# Fitting an antibody to MJ0572

The target is MJ0572, an uncharacterized protein from Methanocaldococcus jannaschii. Its site is a largely helical surface mixing hydrophobic and charged side chains, and the binder is an antibody Fv.

Target sequence: MDENIKKAEYYYKKGVEVGNKGDVEKALEYFNKAIELNPFYRDAWFNKALALRILGRYEEARECFFRGLAVEKHLTHKKYNSDDEK

Starting binder: VH: QVQLQQSGPRLVRPSQTLSLTCAISGDSISKGLAIWSWIRQSPSRGLEWLGRTLRYSSWVDDYAVSVKSRITVNPDTSRNQFTLQLNSVTPEDTALYYCARHLDGDGAPFGGLGYWGQGTLVTVSS VL: QSALTQPASVSGSPGQSITISCTGTSSNVGAIARASWYQQHPDKAPKVLLYEVSKRPSGVSSRFSGSKSGNTASLTISGLQAEDQADYHCSSLLFPQYMVFGGGTKLTVL

Here is the predicted structure of the unmutated complex.
């Protein structure tokens, strides 16, 4: 398990590196590999969303952003609500 | 129209906590997926993004690495406002502080900063 | 050092067109893909002029336009007016989603 987390961080960092160099499609592939190894990797989900948005894939980007928001509690939750404390 | 009104002290002593408030009108802070940020501006570093918060099922925060160990952004839905707290300040934290809302209303931090508070000059000095 | 490089100053005469550049470094070439531009008059908060390189929010004059080529985003102001005298800031998102700003450009209208 720690090996997969370290591998996920490796792929995530590669995605950041190549994305900042302008190869956003390759960055997307690396973020996908990071998520496969660690589905709870919030930053990999957020940066996959950024990659998708740059590529013009707006609905997919939105879904990935929601997945990143949910990962701290429940990765598989698809319901999105605005909740107040009242 | 969304408007952001800032308040807070203008002088803070070193090692204390800087605390600023941004009150929102024309929109609700609890409206999901809107993104609320703090930015500061100094002659030596220019504009510098500090952090953001947004509401999904709970509040989600992201902070700049340079301040991550000292910063908290706190929403207050009952007062429709959010605050910046920056702990253990030094004179290098002297800056003009702004709150802002991002243009992109789909909850992603990808748009520009479309709405800005008026700014609060905070001096950190003994 | 700012993550985005802008010229320190530019100048132009009323009626002319000017262009302000914003260039990423070798380590953040992709940052320019999402460039935004802000105008800031003295003692005022910044005001967004453009986002996503070339999109103009409602209420912003069509005299402001944006483009990018390679690692450089550009803000073009056509038909310069005295009120355009201000500081101009570019910004963009880097992976991993940090917002960064250029050092700013002072525009003087002669």
């Amino acid at each position: 398990m720690d090996e997969n987390i370290k591998k996920a961080e490796y792929y995530y960092k590669k995605g950041v590196e190549v994305g900042n160099k302008g190869d956003v499609e390759k960055a997307l592939e690396y973020f996908n590999k990071a998520i496969e190894l660690n589905p709870f990797y919030r930053d990999a989900w957020f940066n996959k969303a950024l990659a998708l948005r740059i590529l013009g894939r707006y609905e997919e980007a939105r879904e990935c952003f929601f997945r990143g928001l949910a990962v701290e509690k429940h990765l598989t939750h698809k319901k999105y609500n605005s909740d107040d404390e009242k | 129209q969304v408007q952001l009104q800032q308040s807070g002290p203008r002088l803070v002593r070193p090692s204390q906590t800087l605390s600023l408030t941004c009150a929102i009108s024309g929109d609700s802070i609890s409206k999901g997926l809107a993104i609320w940020s703090w930015i500061r501006q100094s002659p030596s570093r220019g504009l510098e993004w500090l952090g953001r918060t947004l509401r999904y099922s709970s509040w989600v925060d992201d902070y700049a690495v340079s301040v991550k160990s000292r910063i908290t952004v706190n929403p207050d839905t009952s007062r429709n406002q959010f605050t910046l707290q920056l702990n253990s300040v030094t004179p290098e934290d002297t800056a003009l502080y702004y709150c802002a809302r991002h243009l992109d209303g789909d909850g992603a931090p990808f748009g520009g900063l479309g709405y800005w508070g008026q700014g609060t000059l905070v001096t950190v000095s003994s | 050092q700012s993550a985005l490089t802008q010229p320190a100053s530019v100048s132009g005469s009323p009626g002319q067109s000017i262009t302000i550049s914003c260039t990423g470094t070798s380590s953040n070439v992709g940052a320019i893909a999402r460039a935004s531009w802000y105008q800031q008059h003295p003692d005022k908060a910044p005001k967004v002029l453009l986002y996503e390189v070339s999109k103009r929010p409602s209420g912003v004059s069509s005299r402001f336009s944006g483009s990018k080529s390679g690692n450089t985003a550009s803000l073009t102001i056509s038909g310069l007016q005295a009120e355009d005298q201000a500081d101009y800031h570019c910004s963009s998102l880097l992976f991993p989603q940090y917002m960064v700003f250029g050092g700013g450009t002072k525009l003087t209208v002669l």

Every structure and binding outcome here is computed, not measured. Residues are numbered sequentially along each chain, not by an antibody scheme. Each mutant is compared with its parent, the best design so far.

## CDR-L3 and the heavy-chain loops

Problem: Heavy-chain L33 touches target F66, and heavy-chain L54 target F65 and L69. Light-chain F95 sits in a pocket of target V16, G19, N20, F31, N47, L50, A51 and I54, and light-chain Q97 against target F46 and L50. Is a mutant with heavy-chain L to K at position 33 and L to F at 54, plus light-chain F to K at 95 and Q to Y at 97, predicted to bind better?

Solution: No, it is predicted comparable, and the parent stays. In a different pose, light-chain K95 only grazes target D43, while light-chain Y97 meets target F46, F65 and L69, perhaps offsetting the vacated pocket.

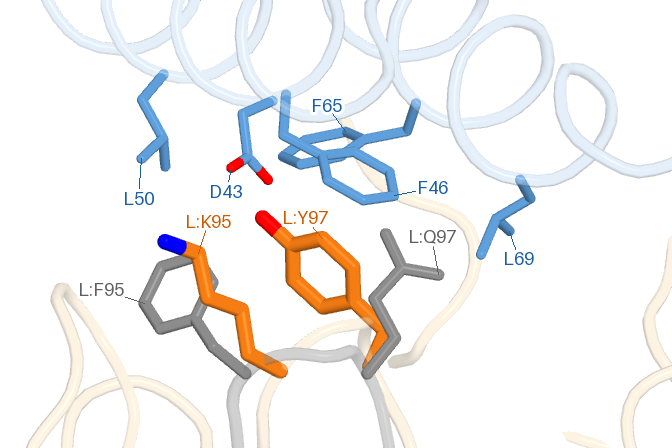
Light-chain F95K and Q97Y (old side chains gray, new orange) with target D43, F46, L50, F65 and L69 (blue), the old binder overlaid on the new pose. Dashes in these pictures mark polar contacts in a single prediction; a bond that most other predictions lack is treated as absent in the text.

Problem: Light-chain Q97 also hydrogen-bonds to the backbone of target F46. Would Q to F at position 97 alone tighten or loosen the grip?

Solution: Tighten it, by prediction, and this mutant becomes the parent. The ring rests on target L50 and F65, and a backbone bond to target N47 survives. This hydrophobic patch probably suits phenylalanine better than a polar amide.

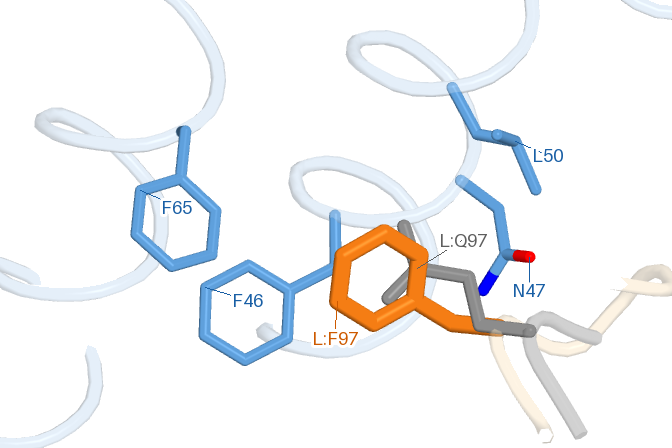
Light-chain Q97F with target F46, N47, L50 and F65.

Problem: Heavy-chain L54 touches target L69, and heavy-chain V60 target F46 and E72. May I ask whether L to Y at position 54 with V to T at 60 is bad news for binding?

Solution: It is predicted to be neither good nor bad, so neither is kept. The tyrosine makes only glancing contacts and the threonine hydrogen-bonds to target E72, possibly an even trade for lost packing.

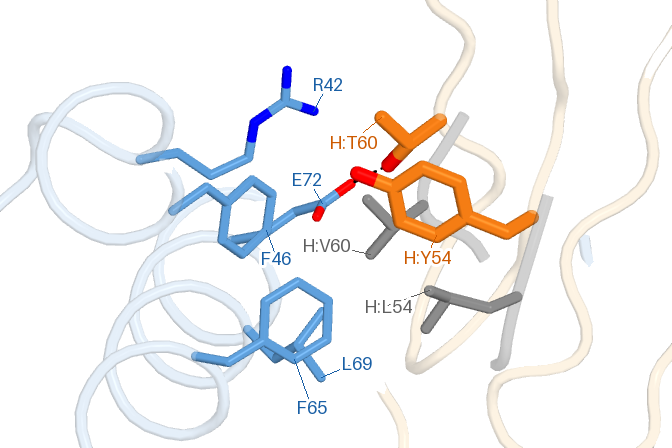
Heavy-chain V60T and L54Y with target R42, F46, F65, L69 and E72.

Problem: Light-chain F95 occupies its pocket. Is F to Y at position 95 an upgrade?

Solution: No, it is a large predicted downgrade. The ring stays put and hydrogen-bonds to the backbone of target A51, but loses target I54. The pocket probably accommodates an extra hydroxyl poorly.

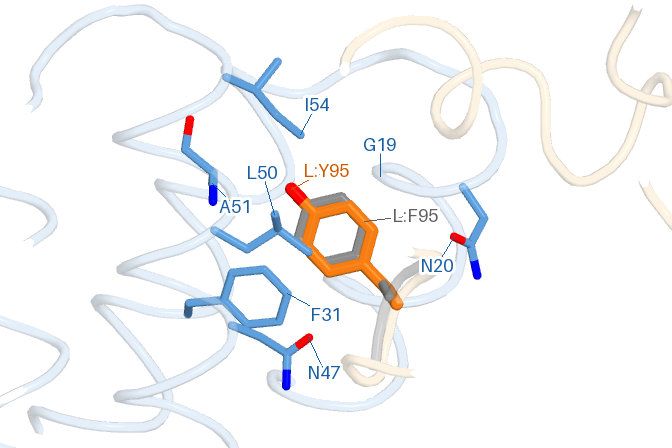
Light-chain F95Y with target G19, N20, F31, N47, L50, A51 and I54.

## Around target N20 and R53

Problem: Light-chain V29 touches target N20 and K21, light-chain R34 target L50 and I54, and light-chain P96 target V16. For tighter binding, is it worth synthesizing V to A at position 29, R to L at 34, P to G at 96 and, in the pocket, F to K at 95?

Solution: No, predicted binding is far worse. No reliable pose emerges. Losing the pocket ring is a plausible cause, but the four mutations cannot be separated.

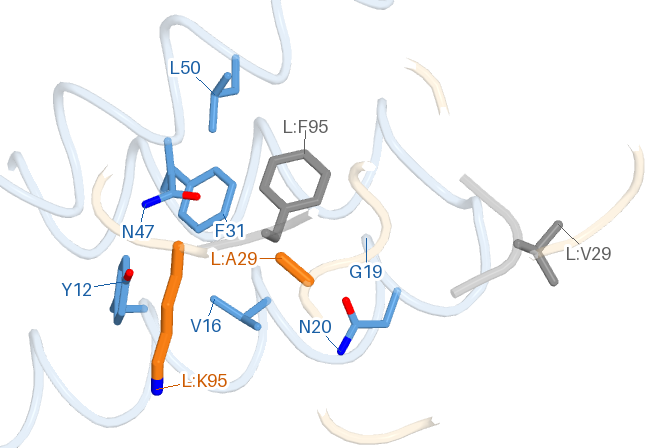
Light-chain F95K and V29A with target Y12, V16, G19, N20, F31, N47 and L50.

Problem: Heavy-chain Y56 touches target F66 and L69, and heavy-chain F110 target A49, L50 and R53. Light-chain N28 and E52 bond to target N20 and R53, respectively. Would you expect heavy-chain Y to M at position 56 and F to L at 110, with light-chain N to S at 28 and E to D at 52, to loosen the hold?

Solution: Yes, the modelled hold loosens greatly. Both light-chain bonds persist, and heavy-chain M56 meets target L69, E72 and K73. However, heavy-chain L110 finds no steady partner and heavy-chain D106 loses its salt bridge to target R53, so a disengaging CDR-H3 may contribute.

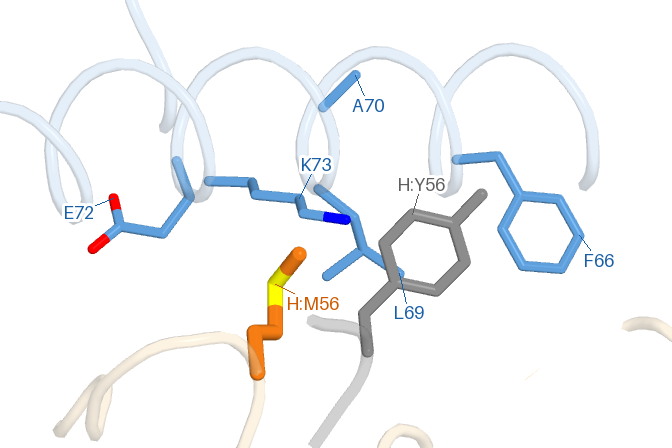
Heavy-chain Y56M with target F66, L69, A70, E72 and K73.

Problem: Light-chain V29 lies against target K21, and light-chain E52 forms a salt bridge with target R53. Is V to E at position 29 with E to Y at 52 predicted to make a better binder?

Solution: No, it is predicted worse. Position 29 keeps its contacts, while the tyrosine hydrogen-bonds to target R53 and touches target I54. That may be a poor substitute for a charge pair.

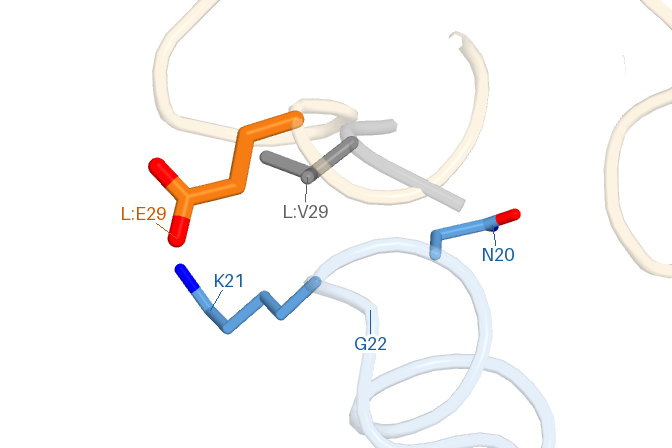
Light-chain V29E with target N20, K21 and G22.

## The heavy-chain edge and the light-chain loops

Problem: Heavy-chain L33 touches target F66, and heavy-chain V60 target F46 and E72. Would L to K at position 33 with V to T at 60 tighten or loosen the grip?

Solution: The computed grip tightens, and both are carried forward. The lysine merely brushes target F65 and L69, and the threonine has no lasting contact, so neither explains the gain directly. The pose shifts, bringing heavy-chain I35 onto target F65, which may help.

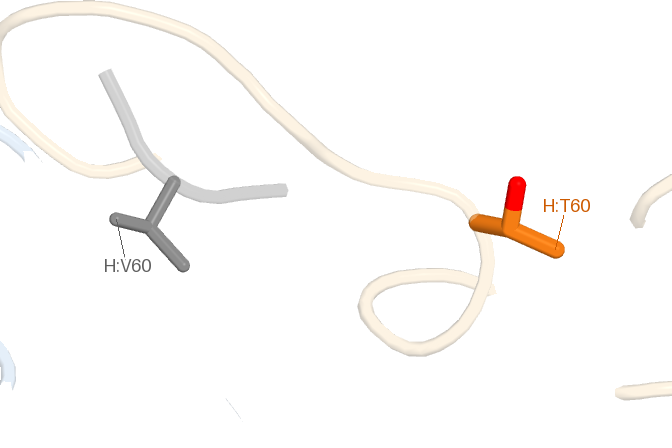
Heavy-chain V60T, the old binder overlaid on the new pose, with no target residue close enough to draw.

Problem: Light-chain G30 skims target N20, and light-chain R34 lies on target L50 and I54, near the like-charged target R53. Is G to A at position 30 with R to L at 34 an upgrade?

Solution: No, the prediction is probably a downgrade. The alanine bonds to target N20 through its backbone, and the leucine meets target R53 and I54. These reasonable-looking contacts leave the result unexplained.

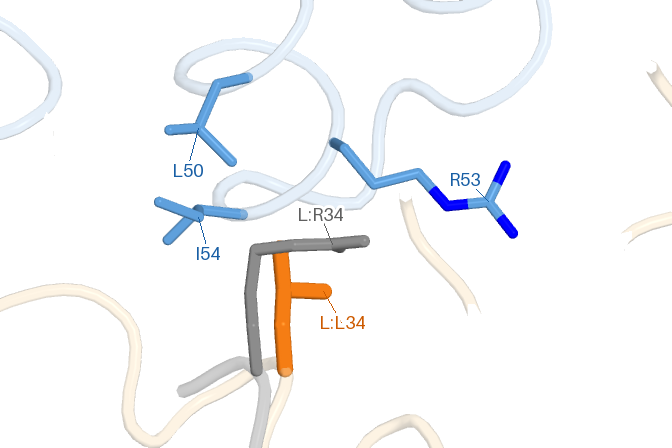
Light-chain R34L with target L50, R53 and I54.

Problem: Light-chain N28 shares a backbone bond with target N20, and light-chain L93 hardly reaches target L50. Is N to D at position 28 with L to I at 93 worth synthesizing?

Solution: Probably not; predicted binding looks unchanged, and the parent stays. The isoleucine settles against target L50 while the aspartate loses the backbone bond, effects that may cancel.

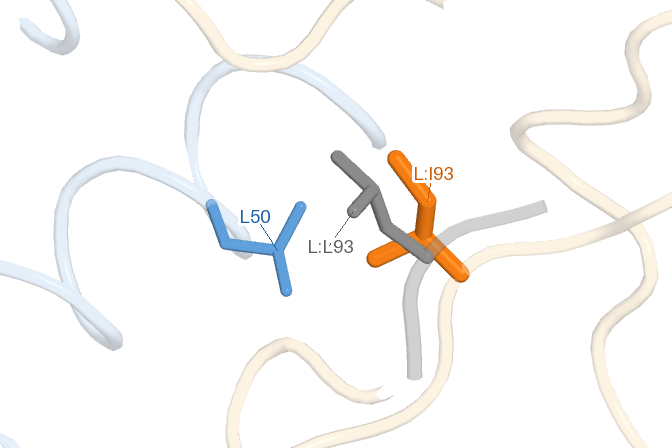
Light-chain L93I with target L50.

Problem: Heavy-chain A34 has no consistent target contact. If tighter binding is the goal, is A to V at position 34 worth making?

Solution: No, it is expected to bind worse. Valine has no consistent contact either, but neighbouring heavy-chain I35 loses target F65, so the added bulk may disturb the loop.

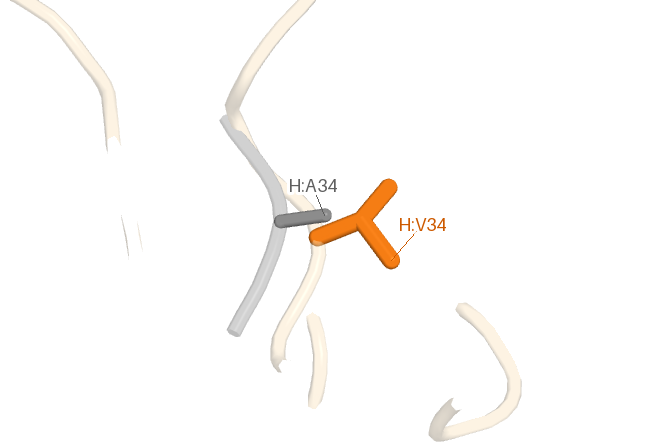
Heavy-chain A34V, with no target residue close enough to draw.

## CDR-L3 and its surroundings

Problem: Light-chain P96 rests on target V16. Would you expect P to N at position 96 to loosen the hold?

Solution: No, the modelled hold is about the same, and proline stays. Asparagine keeps that contact and adds hydrogen bonds to target Y12 and N47, which may only replace bonds to water.

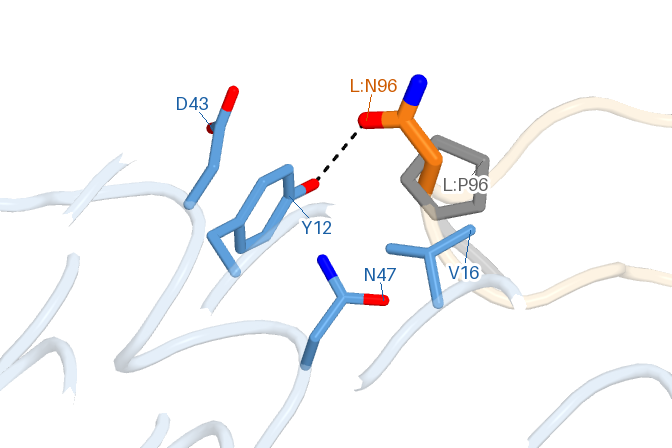
Light-chain P96N with target Y12, V16, D43 and N47.

Problem: Heavy-chain R55 grazes target K86, light-chain R34 and F97 both touch target L50, and light-chain F95 fills the pocket. Is heavy-chain R to Y at position 55, with light-chain R to F at 34, F to K at 95 and F to R at 97, predicted to bind better?

Solution: No, it is predicted worse. The pose shifts, and light-chain K95 loses the pocket contacts. Salt bridges from light-chain R97 to target E72 and E85 apparently fail to compensate, though no single mutation can be blamed.

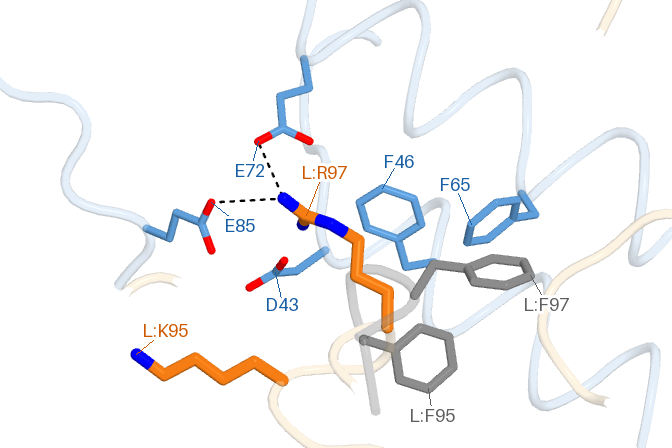
Light-chain F95K and F97R with target D43, F46, F65, E72 and E85, the old binder overlaid on the new pose.

Problem: Heavy-chain D106 and light-chain E52 both pair with target R53, and light-chain S27 skims target N20 and K21. Would heavy-chain D to W at position 106, with light-chain S to Q at 27, E to W at 52 and F to W at pocket position 95, tighten or loosen the grip?

Solution: The predicted grip loosens sharply, leaving no trustworthy pose. Removing both acids and crowding the pocket could each contribute.

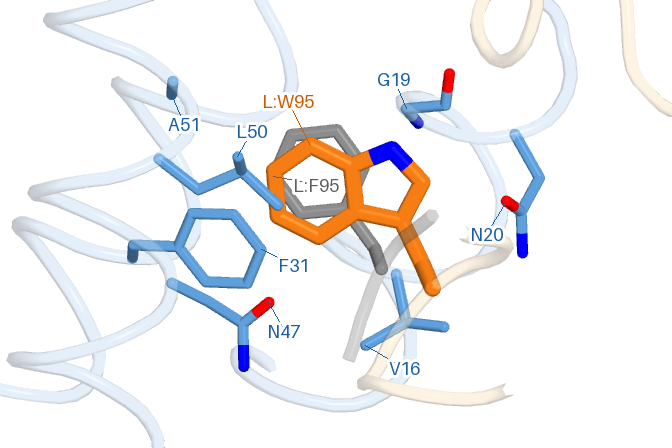
Light-chain F95W with target V16, G19, N20, F31, N47, L50 and A51.

Problem: Heavy-chain L54 and S57 contact target F46 and E72, respectively; light-chain V29 and P96 contact target N20 and V16. May I ask whether heavy-chain L to Y at position 54 and S to E at 57, with light-chain V to A at 29 and P to G at 96, is bad news?

Solution: No, the prediction is good news, and this becomes the parent. In a shifted pose, heavy-chain Y54 hydrogen-bonds to target R42, heavy-chain E57 lies along target E72, K73 and T76, and heavy-chain Y56 moves onto target F46, F65 and L69. Light-chain A29 and G96 make backbone bonds to target N20 and N47. The gain may come from this overall reseating.

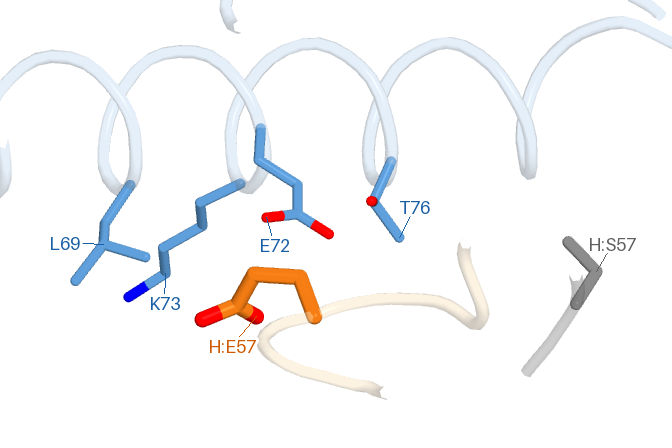
Heavy-chain S57E with target L69, E72, K73 and T76, the old binder overlaid on the new pose.

Problem: Light-chain F97 now lies against target F46 and N47. Is F to R at position 97 an upgrade?

Solution: No, it is a steep predicted downgrade. Arginine still touches target F46 but brings positive charge near target R42, which loses its bond to heavy-chain Y54. Repulsion is a likely cause.

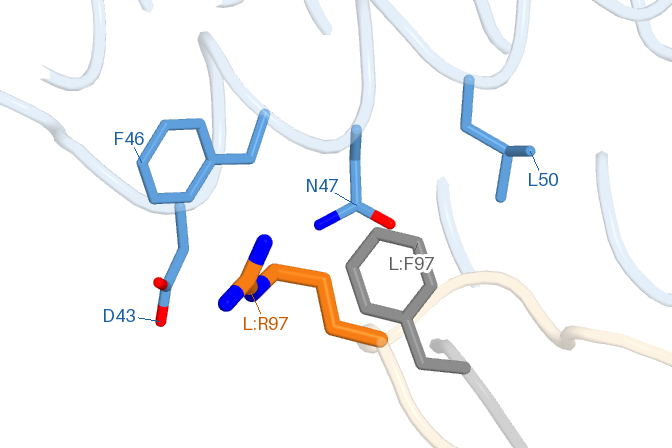
Light-chain F97R with target D43, F46, N47 and L50.

## The whole interface

The best design carries heavy-chain L33K, L54Y, S57E and V60T with light-chain V29A, P96G and Q97F. It is predicted to bind far better than the start, with a confidently modelled interface.

Final binder: VH: QVQLQQSGPRLVRPSQTLSLTCAISGDSISKGKAIWSWIRQSPSRGLEWLGRTYRYESWTDDYAVSVKSRITVNPDTSRNQFTLQLNSVTPEDTALYYCARHLDGDGAPFGGLGYWGQGTLVTVSS VL: QSALTQPASVSGSPGQSITISCTGTSSNAGAIARASWYQQHPDKAPKVLLYEVSKRPSGVSSRFSGSKSGNTASLTISGLQAEDQADYHCSSLLFGFYMVFGGGTKLTVL

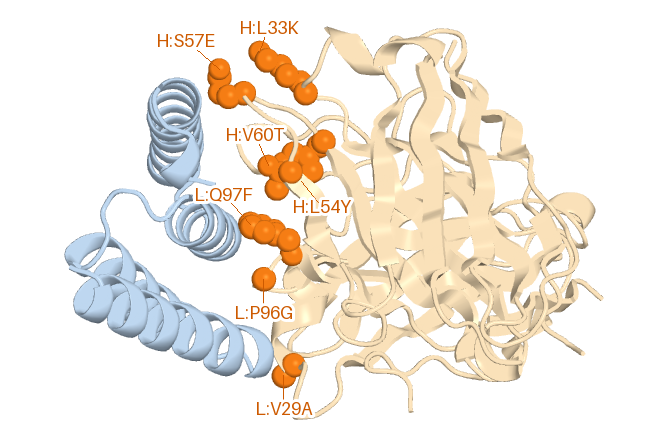
The final complex, target pale blue and binder pale orange, with side chains that differ from the start as orange spheres.

The predictions favor phenylalanine at light-chain 95, in the pocket between target V16 and I54, and another at light-chain 97, beside target F46. Around these they favor backbone bonds from light-chain 29, 30 and 96 to target N20 and N47, which small residues can supply.

On less direct evidence from combined mutations, they favor an acid at light-chain 52 facing target R53, phenylalanine retained at heavy-chain 110, and tyrosines at heavy-chain 54 and 56, serving target R42 and the hydrophobic patch around target F65.

They disfavor tyrosine at light-chain 95, arginine at light-chain 97 and valine at heavy-chain 34, and no mutant with lysine or tryptophan at the pocket position improves. Extra hydrogen bonds alone do not promise tighter predicted binding, so preserve the aromatic fit first.